Target, a DUF6894 family protein from Methylobacteriaceae: MSRYFFDINDGNLLRDEVGRDLEGGEIMRAEALQVAASLMQAEAGDAKETAFVLTVRNETGGECLRIRLVCQVEDFPAHSA

Starting binder, a nanobody: EVQLVESGGGLVQTGGSLRLSCTASGSNFRLKYMGWYRQVPGTQYELVAGIMYGVLPQYEDSVKGRFTISRDNAKNTLYLQMNSLKPEDTGMYYCAGRQRGEPDKSWGQGTQVTVSS

Here is the predicted structure of the unmutated complex.
Amino acid sequence: MSRYFFDINDGNLLRDEVGRDLEGGEIMRAEALQVAASLMQAEAGDAKETAFVLTVRNETGGECLRIRLVCQVEDFPAHSA
Amino acid sequence: EVQLVESGGGLVQTGGSLRLSCTASGSNFRLKYMGWYRQVPGTQYELVAGIMYGVLPQYEDSVKGRFTISRDNAKNTLYLQMNSLKPEDTGMYYCAGRQRGEPDKSWGQGTQVTVSS
Repeated sequence: MSRYFFDINDGNLLRDEVGRDLEGGEIMRAEALQVAASLMQAEAGDAKETAFVLTVRNETGGECLRIRLVCQVEDFPAHSA
Repeated sequence: EVQLVESGGGLVQTGGSLRLSCTASGSNFRLKYMGWYRQVPGTQYELVAGIMYGVLPQYEDSVKGRFTISRDNAKNTLYLQMNSLKPEDTGMYYCAGRQRGEPDKSWGQGTQVTVSS
């Protein structure tokens, strides 16, 4: 068990100052991917295009994992009355 | 300016439940962090529970399993469901939030929670 910190940057950095205790390796990676999915779902509620970077830091400040997620929307012209 | 208004405090007996609410108001602001803090008189503020982006709940060890933080983004309202209350949970409970680019939190005026034996 080690403490990991999940920073979120969506154009503005939100630093995690609390952290969570996790086993490292694949368990930490799985948790990070679940967090990223939840963030993307939360951002979809704003009906906005989204890009963010989730960075996992260990207790010494070292970056262990980085996840970049992007949602882009392309509208096509339509005829309307 | 973000304004935070708490409600839902009161007197309950040990083992009881309370639900705190905190409504954020202010034009065009989106709080990236919101949390509940408590203070016993003469002590420092203590984090109870926080939530980042409305989706990453975090809890102080002493309240895990008993308290649940949640946020209704459409209503800009933060909730704290407090179950299995103990006399040690007595204190003034404050809602706090942090906006983009703000080094300090914005704070509410607080709501009193008193848990009797």

The site combines hydrophobic target residues (F6, I8, L14, and the helical V35, L39 and A42) with acidic ones (D10, D16, E17 and E43). Numbering is sequential along each chain. All structures and binding effects here are computed, and none has been tested experimentally. Each design is made from the template, the best binder so far.

## Design 1

With Y33F, M52V and L56W, would the starting binder lose grip on the target?

Result: No, its predicted grip tightens, and this becomes the template. The starting binder has no reliable placement. Now F33 in CDR1 and V52 in CDR2 rest on target L14, while W56 lies against target F6, I8, R20 and V35. Covering this hydrophobic patch probably helps, though no single swap can be credited.

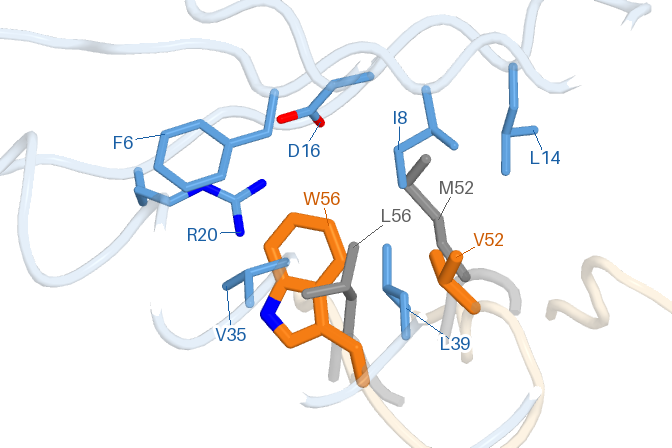
L56W and M52V near target F6, I8, L14 and V35, with old side chains gray, new ones orange and target residues blue. The close-ups each come from a single predicted structure, whose polar contacts are dashed; the text counts only contacts that most of the models share.

## Design 2

Does Y53L, in CDR2, favour or disfavour binding?

Result: It disfavours predicted binding. Leucine keeps tyrosine's contacts with target L39 and E43 and adds A42, but cannot hydrogen-bond to D10, which may explain the loss.

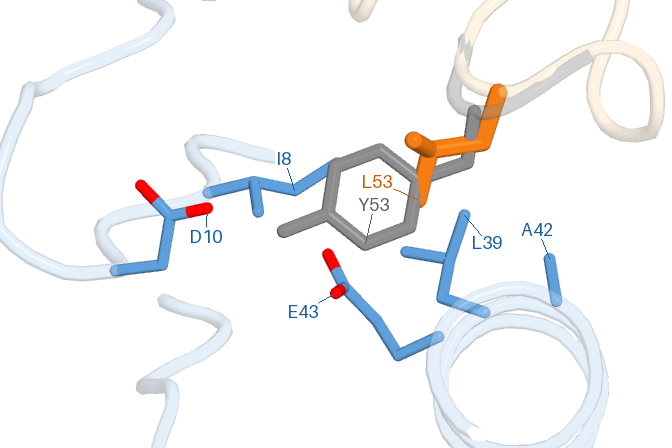
Y53L beside target D10, L39, A42 and E43.

## Design 3

Classify binding after K32F, Q58L and Y59K as increased, decreased or unchanged.

Result: Greatly decreased, as modelled. Binder K32 gives up a salt bridge to target D10, whereas Q58 and Y59 only graze the region around target V18. The variant has no dependable pose, so the cause is unresolved.

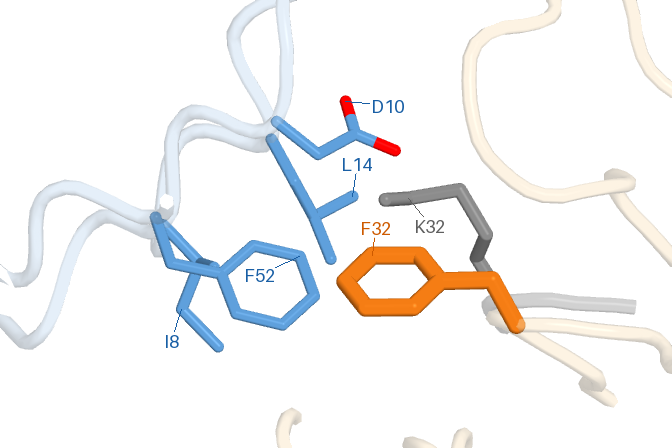
K32F beside target I8, D10 and L14.

## Design 4

True or false: Y53N weakens binding.

Result: True, predicted binding weakens. Asparagine hydrogen-bonds to the backbone of target L39 and touches A42, apparently a poor exchange for tyrosine's bond to D10 and contact with E43.

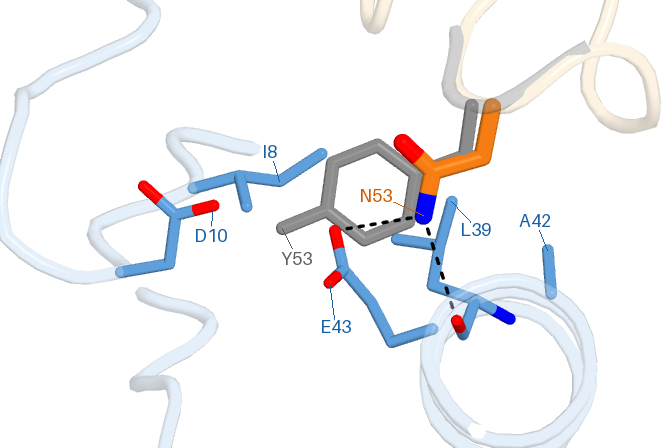
Y53N beside target D10, L39, A42 and E43.

## Design 5

With Y53H, R100L and K105Y, would the complex be more or less stable?

Result: Much less stable, by prediction. The swaps remove the tyrosine bonded to target D10 and the CDR3 salt bridges from R100 to target D10 and E43 and from K105 to target E17. No convincing pose remains. Losing positive charge beside these acids is a plausible cause.

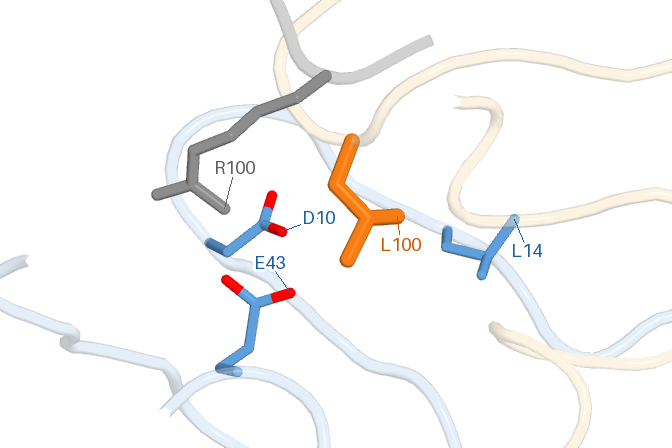
R100L near target D10, L14 and E43, with the variant laid onto the template's pose.

## Design 6

Would the V52I variant lose grip on the target?

Result: Yes, its modelled grip loosens. Isoleucine keeps target L14 and also reaches I8. Elsewhere, binder Q58 gains a hydrogen bond to target D16, while binder Y37 loses one to E17. The extra bulk may shift how the nanobody sits.

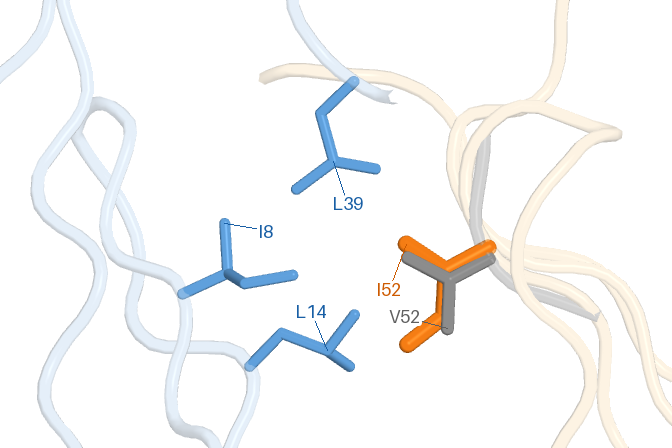
V52I beside target I8, L14 and L39.

## Design 7

Comment on whether V55T favours or disfavours binding.

Result: It is predicted to disfavour binding. This CDR2 valine rests on A42 of the target helix, and the variant cannot be placed with confidence. Threonine is similar in size, so its hydroxyl may be ill-suited to this nonpolar contact.

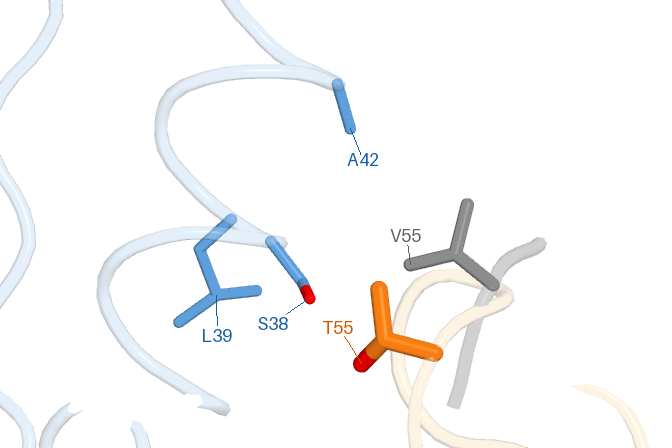
V55T beside target S38, L39 and A42.

## Design 8

Is binding increased, decreased or unchanged by R30Y, Q58Y and R98L?

Result: Predicted binding is decreased. In the template, R30 pairs with target D46, R98 hydrogen-bonds to the backbone of target L13, and Q58 makes only glancing contact. The variant finds no clear pose, possibly because both arginines are gone.

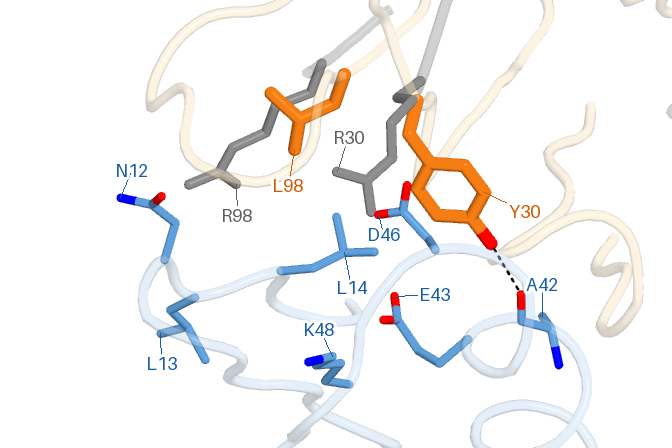
R30Y and R98L near target L13, L14 and D46.

## Design 9

True or false: Y53S weakens binding.

Result: False, predicted binding strengthens, and S53 joins the template. Serine trades tyrosine's packing and its bond to target D10 for a hydrogen bond to E43. Binder Y37 and R98 gain packing against target E17 and L14 respectively, and binder K64 no longer sits near the like-charged target R3. Unlike leucine or asparagine, serine still bonds to an acidic side chain, which may be the difference.

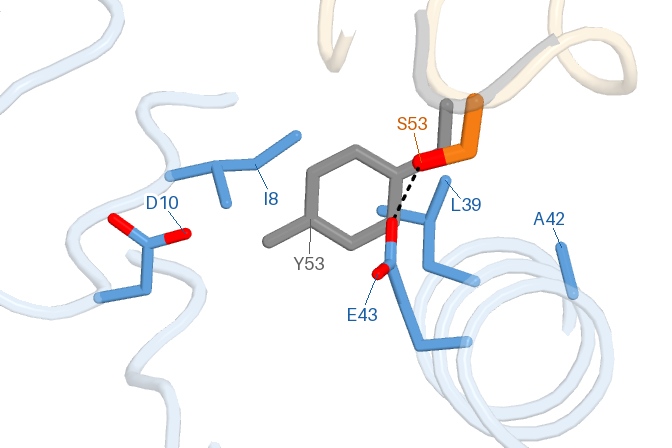
Y53S beside target D10, L39 and E43.

## Design 10

Would F33L, V55S and E102F make the complex more or less stable?

Result: Far less stable, as computed. In the template, F33 lies on target L14, V55 lies on A42, and E102 just brushes N12. The variant's placement is uncertain, but shrinking two hydrophobic contact residues could account for the drop.

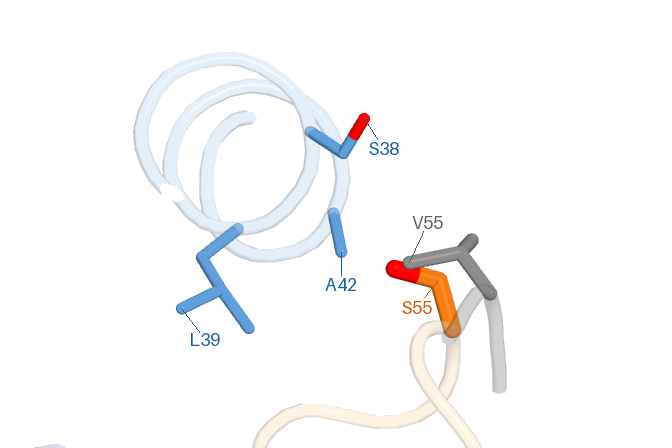
V55S beside target S38, L39 and A42.

## Design 11

If G101R were made in CDR3, would the binder lose grip?

Result: Yes, its grip is expected to loosen. Both residues hydrogen-bond through their backbone to target N12, so the contacts do not explain this. Glycine's flexibility may suit the loop.

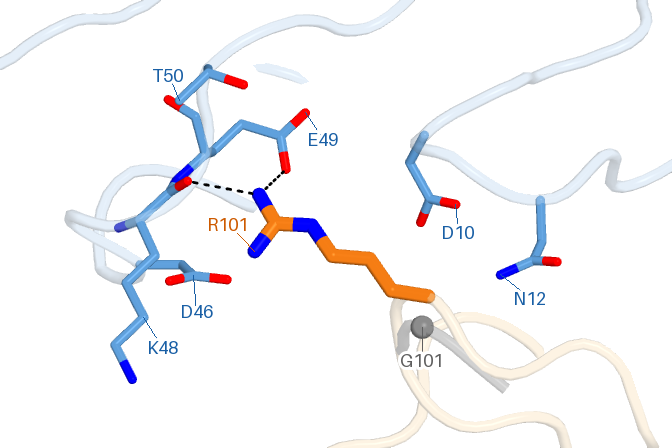
G101R near target D10, N12, E49 and T50.

## Design 12

With S53 now in the template, does V52I favour or disfavour binding?

Result: It strongly disfavours predicted binding. Isoleucine keeps valine's contacts with target L14 and L39 and adds I8. Nothing visible is lost, though the space may fit valine better.

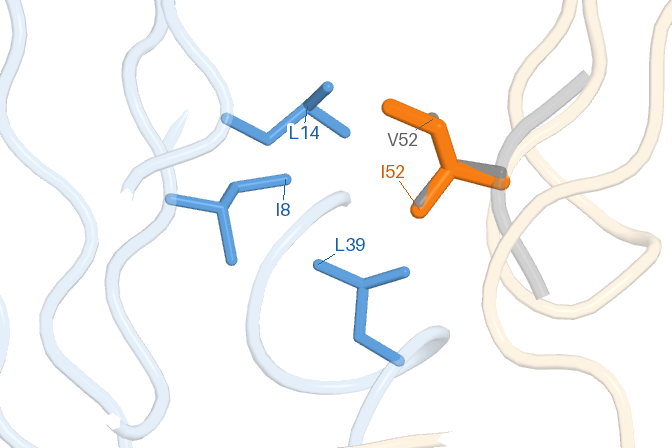
V52I among target I8, L14 and L39.

## Design 13

Classify binding after K32F alone as increased, decreased or unchanged.

Result: Increased, by prediction, and F32 is carried forward. Lysine's salt bridges to target D10 and E43 give way to a ring lying against I8, L14 and E43. Binder V52 now reaches target I8, and binder R98 leaves L14 and pairs with D10, although binder K64 again nears target R3. Broader hydrophobic cover, with R98 taking over the charge pairing, probably outweighs the losses. Design 3 includes this swap too, so its setback likely reflects the accompanying swaps or the earlier template.

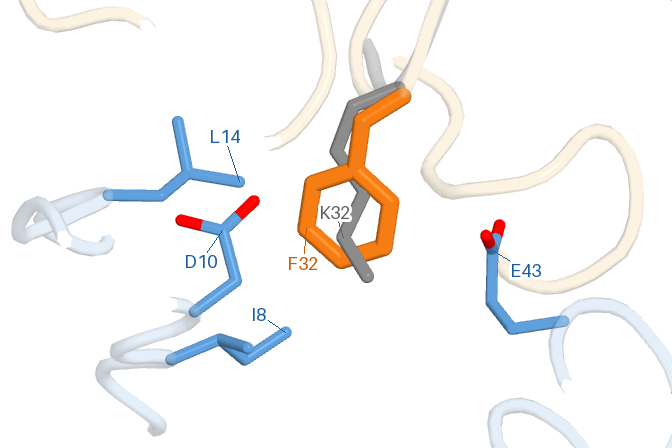
K32F beside target I8, D10, L14 and E43.

## Design 14

True or false: F32Y weakens binding.

Result: True, modelled binding becomes much weaker. The ring still meets target I8, L14 and E43. However, binder Y37 and S53 lose packing against target E17 and E43, and binder R98 loses its bond to the N12 backbone. Binder P57 gains a backbone bond to target R20, and R98 regains L14. The added hydroxyl may fit poorly and displace its neighbours.

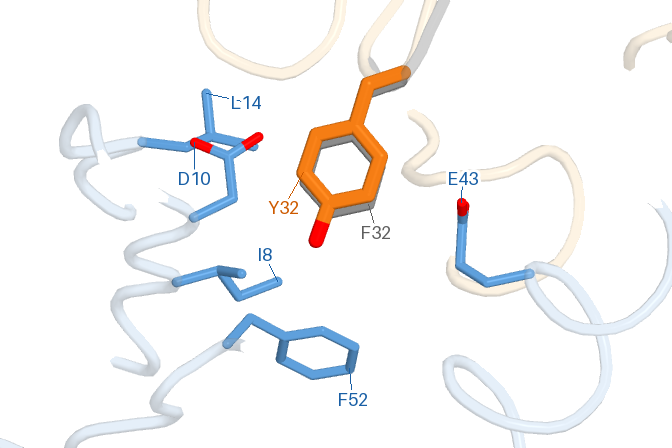
F32Y beside target I8, D10, L14 and E43.

## Design 15

If Q58N went into the binder, would the complex be more or less stable?

Result: Less stable, as predicted. Glutamine skims target D16, V18 and R20, whereas asparagine hydrogen-bonds to D16. Binder framework residues Y37 and L47 lose their packing against target E17, which may cost more than the bond returns.

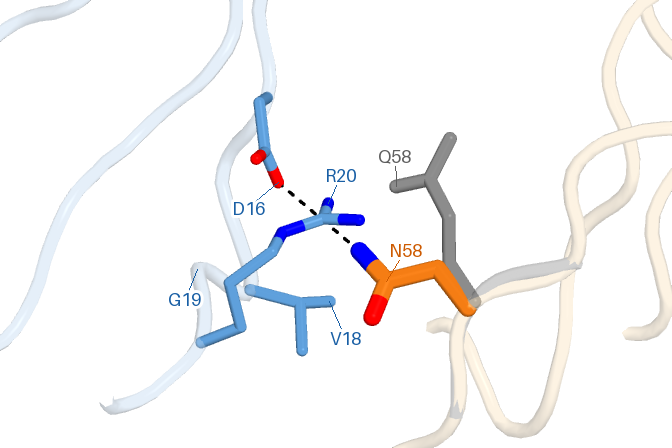
Q58N beside target D16, V18 and R20.

## Design 16

Would a variant with N28I, G101R and P103Q lose grip?

Result: Yes, its computed grip loosens greatly. Binder position 28 makes no lasting contact either way. G101's backbone bonds to target D10 and N12, and P103's packing against N12, dwindle to glancing contacts. A changed CDR3 shape is a plausible cause, consistent with design 11.

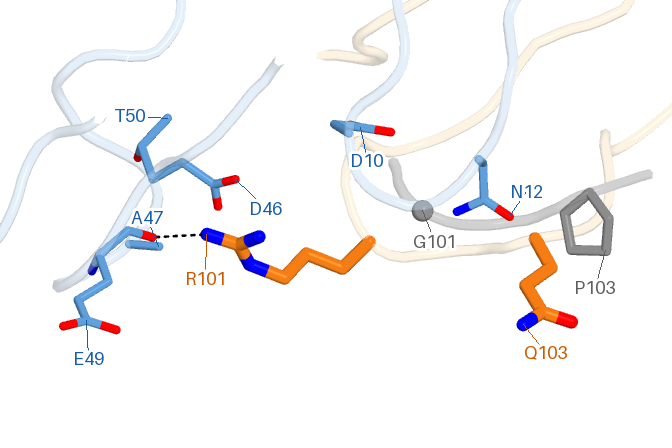
G101R and P103Q near target D10, N12, E49 and T50.

## What the target wants

The best binder is design 13, carrying K32F, Y33F, M52V, Y53S and L56W. It is predicted to bind far better than the start, with moderate confidence in the interface.

Final sequence: EVQLVESGGGLVQTGGSLRLSCTASGSNFRLFFMGWYRQVPGTQYELVAGIVSGVWPQYEDSVKGRFTISRDNAKNTLYLQMNSLKPEDTGMYYCAGRQRGEPDKSWGQGTQVTVSS

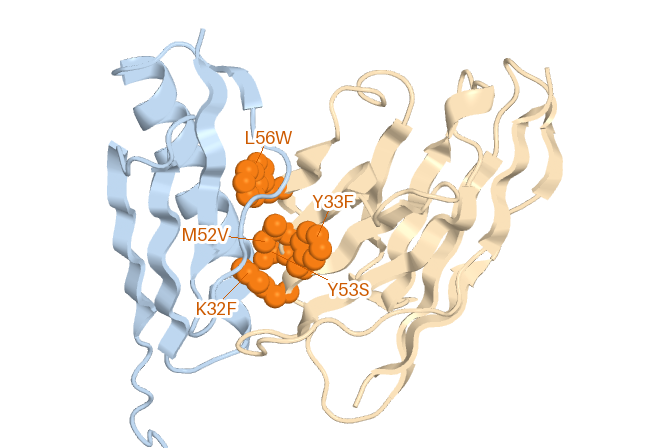
The final complex, with the target pale blue, the binder pale orange and changed side chains as orange spheres.

The predictions favour a hydrophobic centre: binder F32, F33 and V52 around target L14, W56 against target F6, I8 and V35, and V55 on target A42. Around it, they favour partners for the target's acids: a small hydroxyl at binder position 53 and arginines at 30 and 100 for E43, R98 for D10, and Y37 for E17. Binder G101 and P103 fit CDR3 against target N12.

They disfavour isoleucine at binder position 52, an added hydroxyl at 32 or 55, leucine or asparagine at 53, asparagine at 58 and arginine at 101. Removing the interface arginines also looks costly, although that is seen only in combined swaps.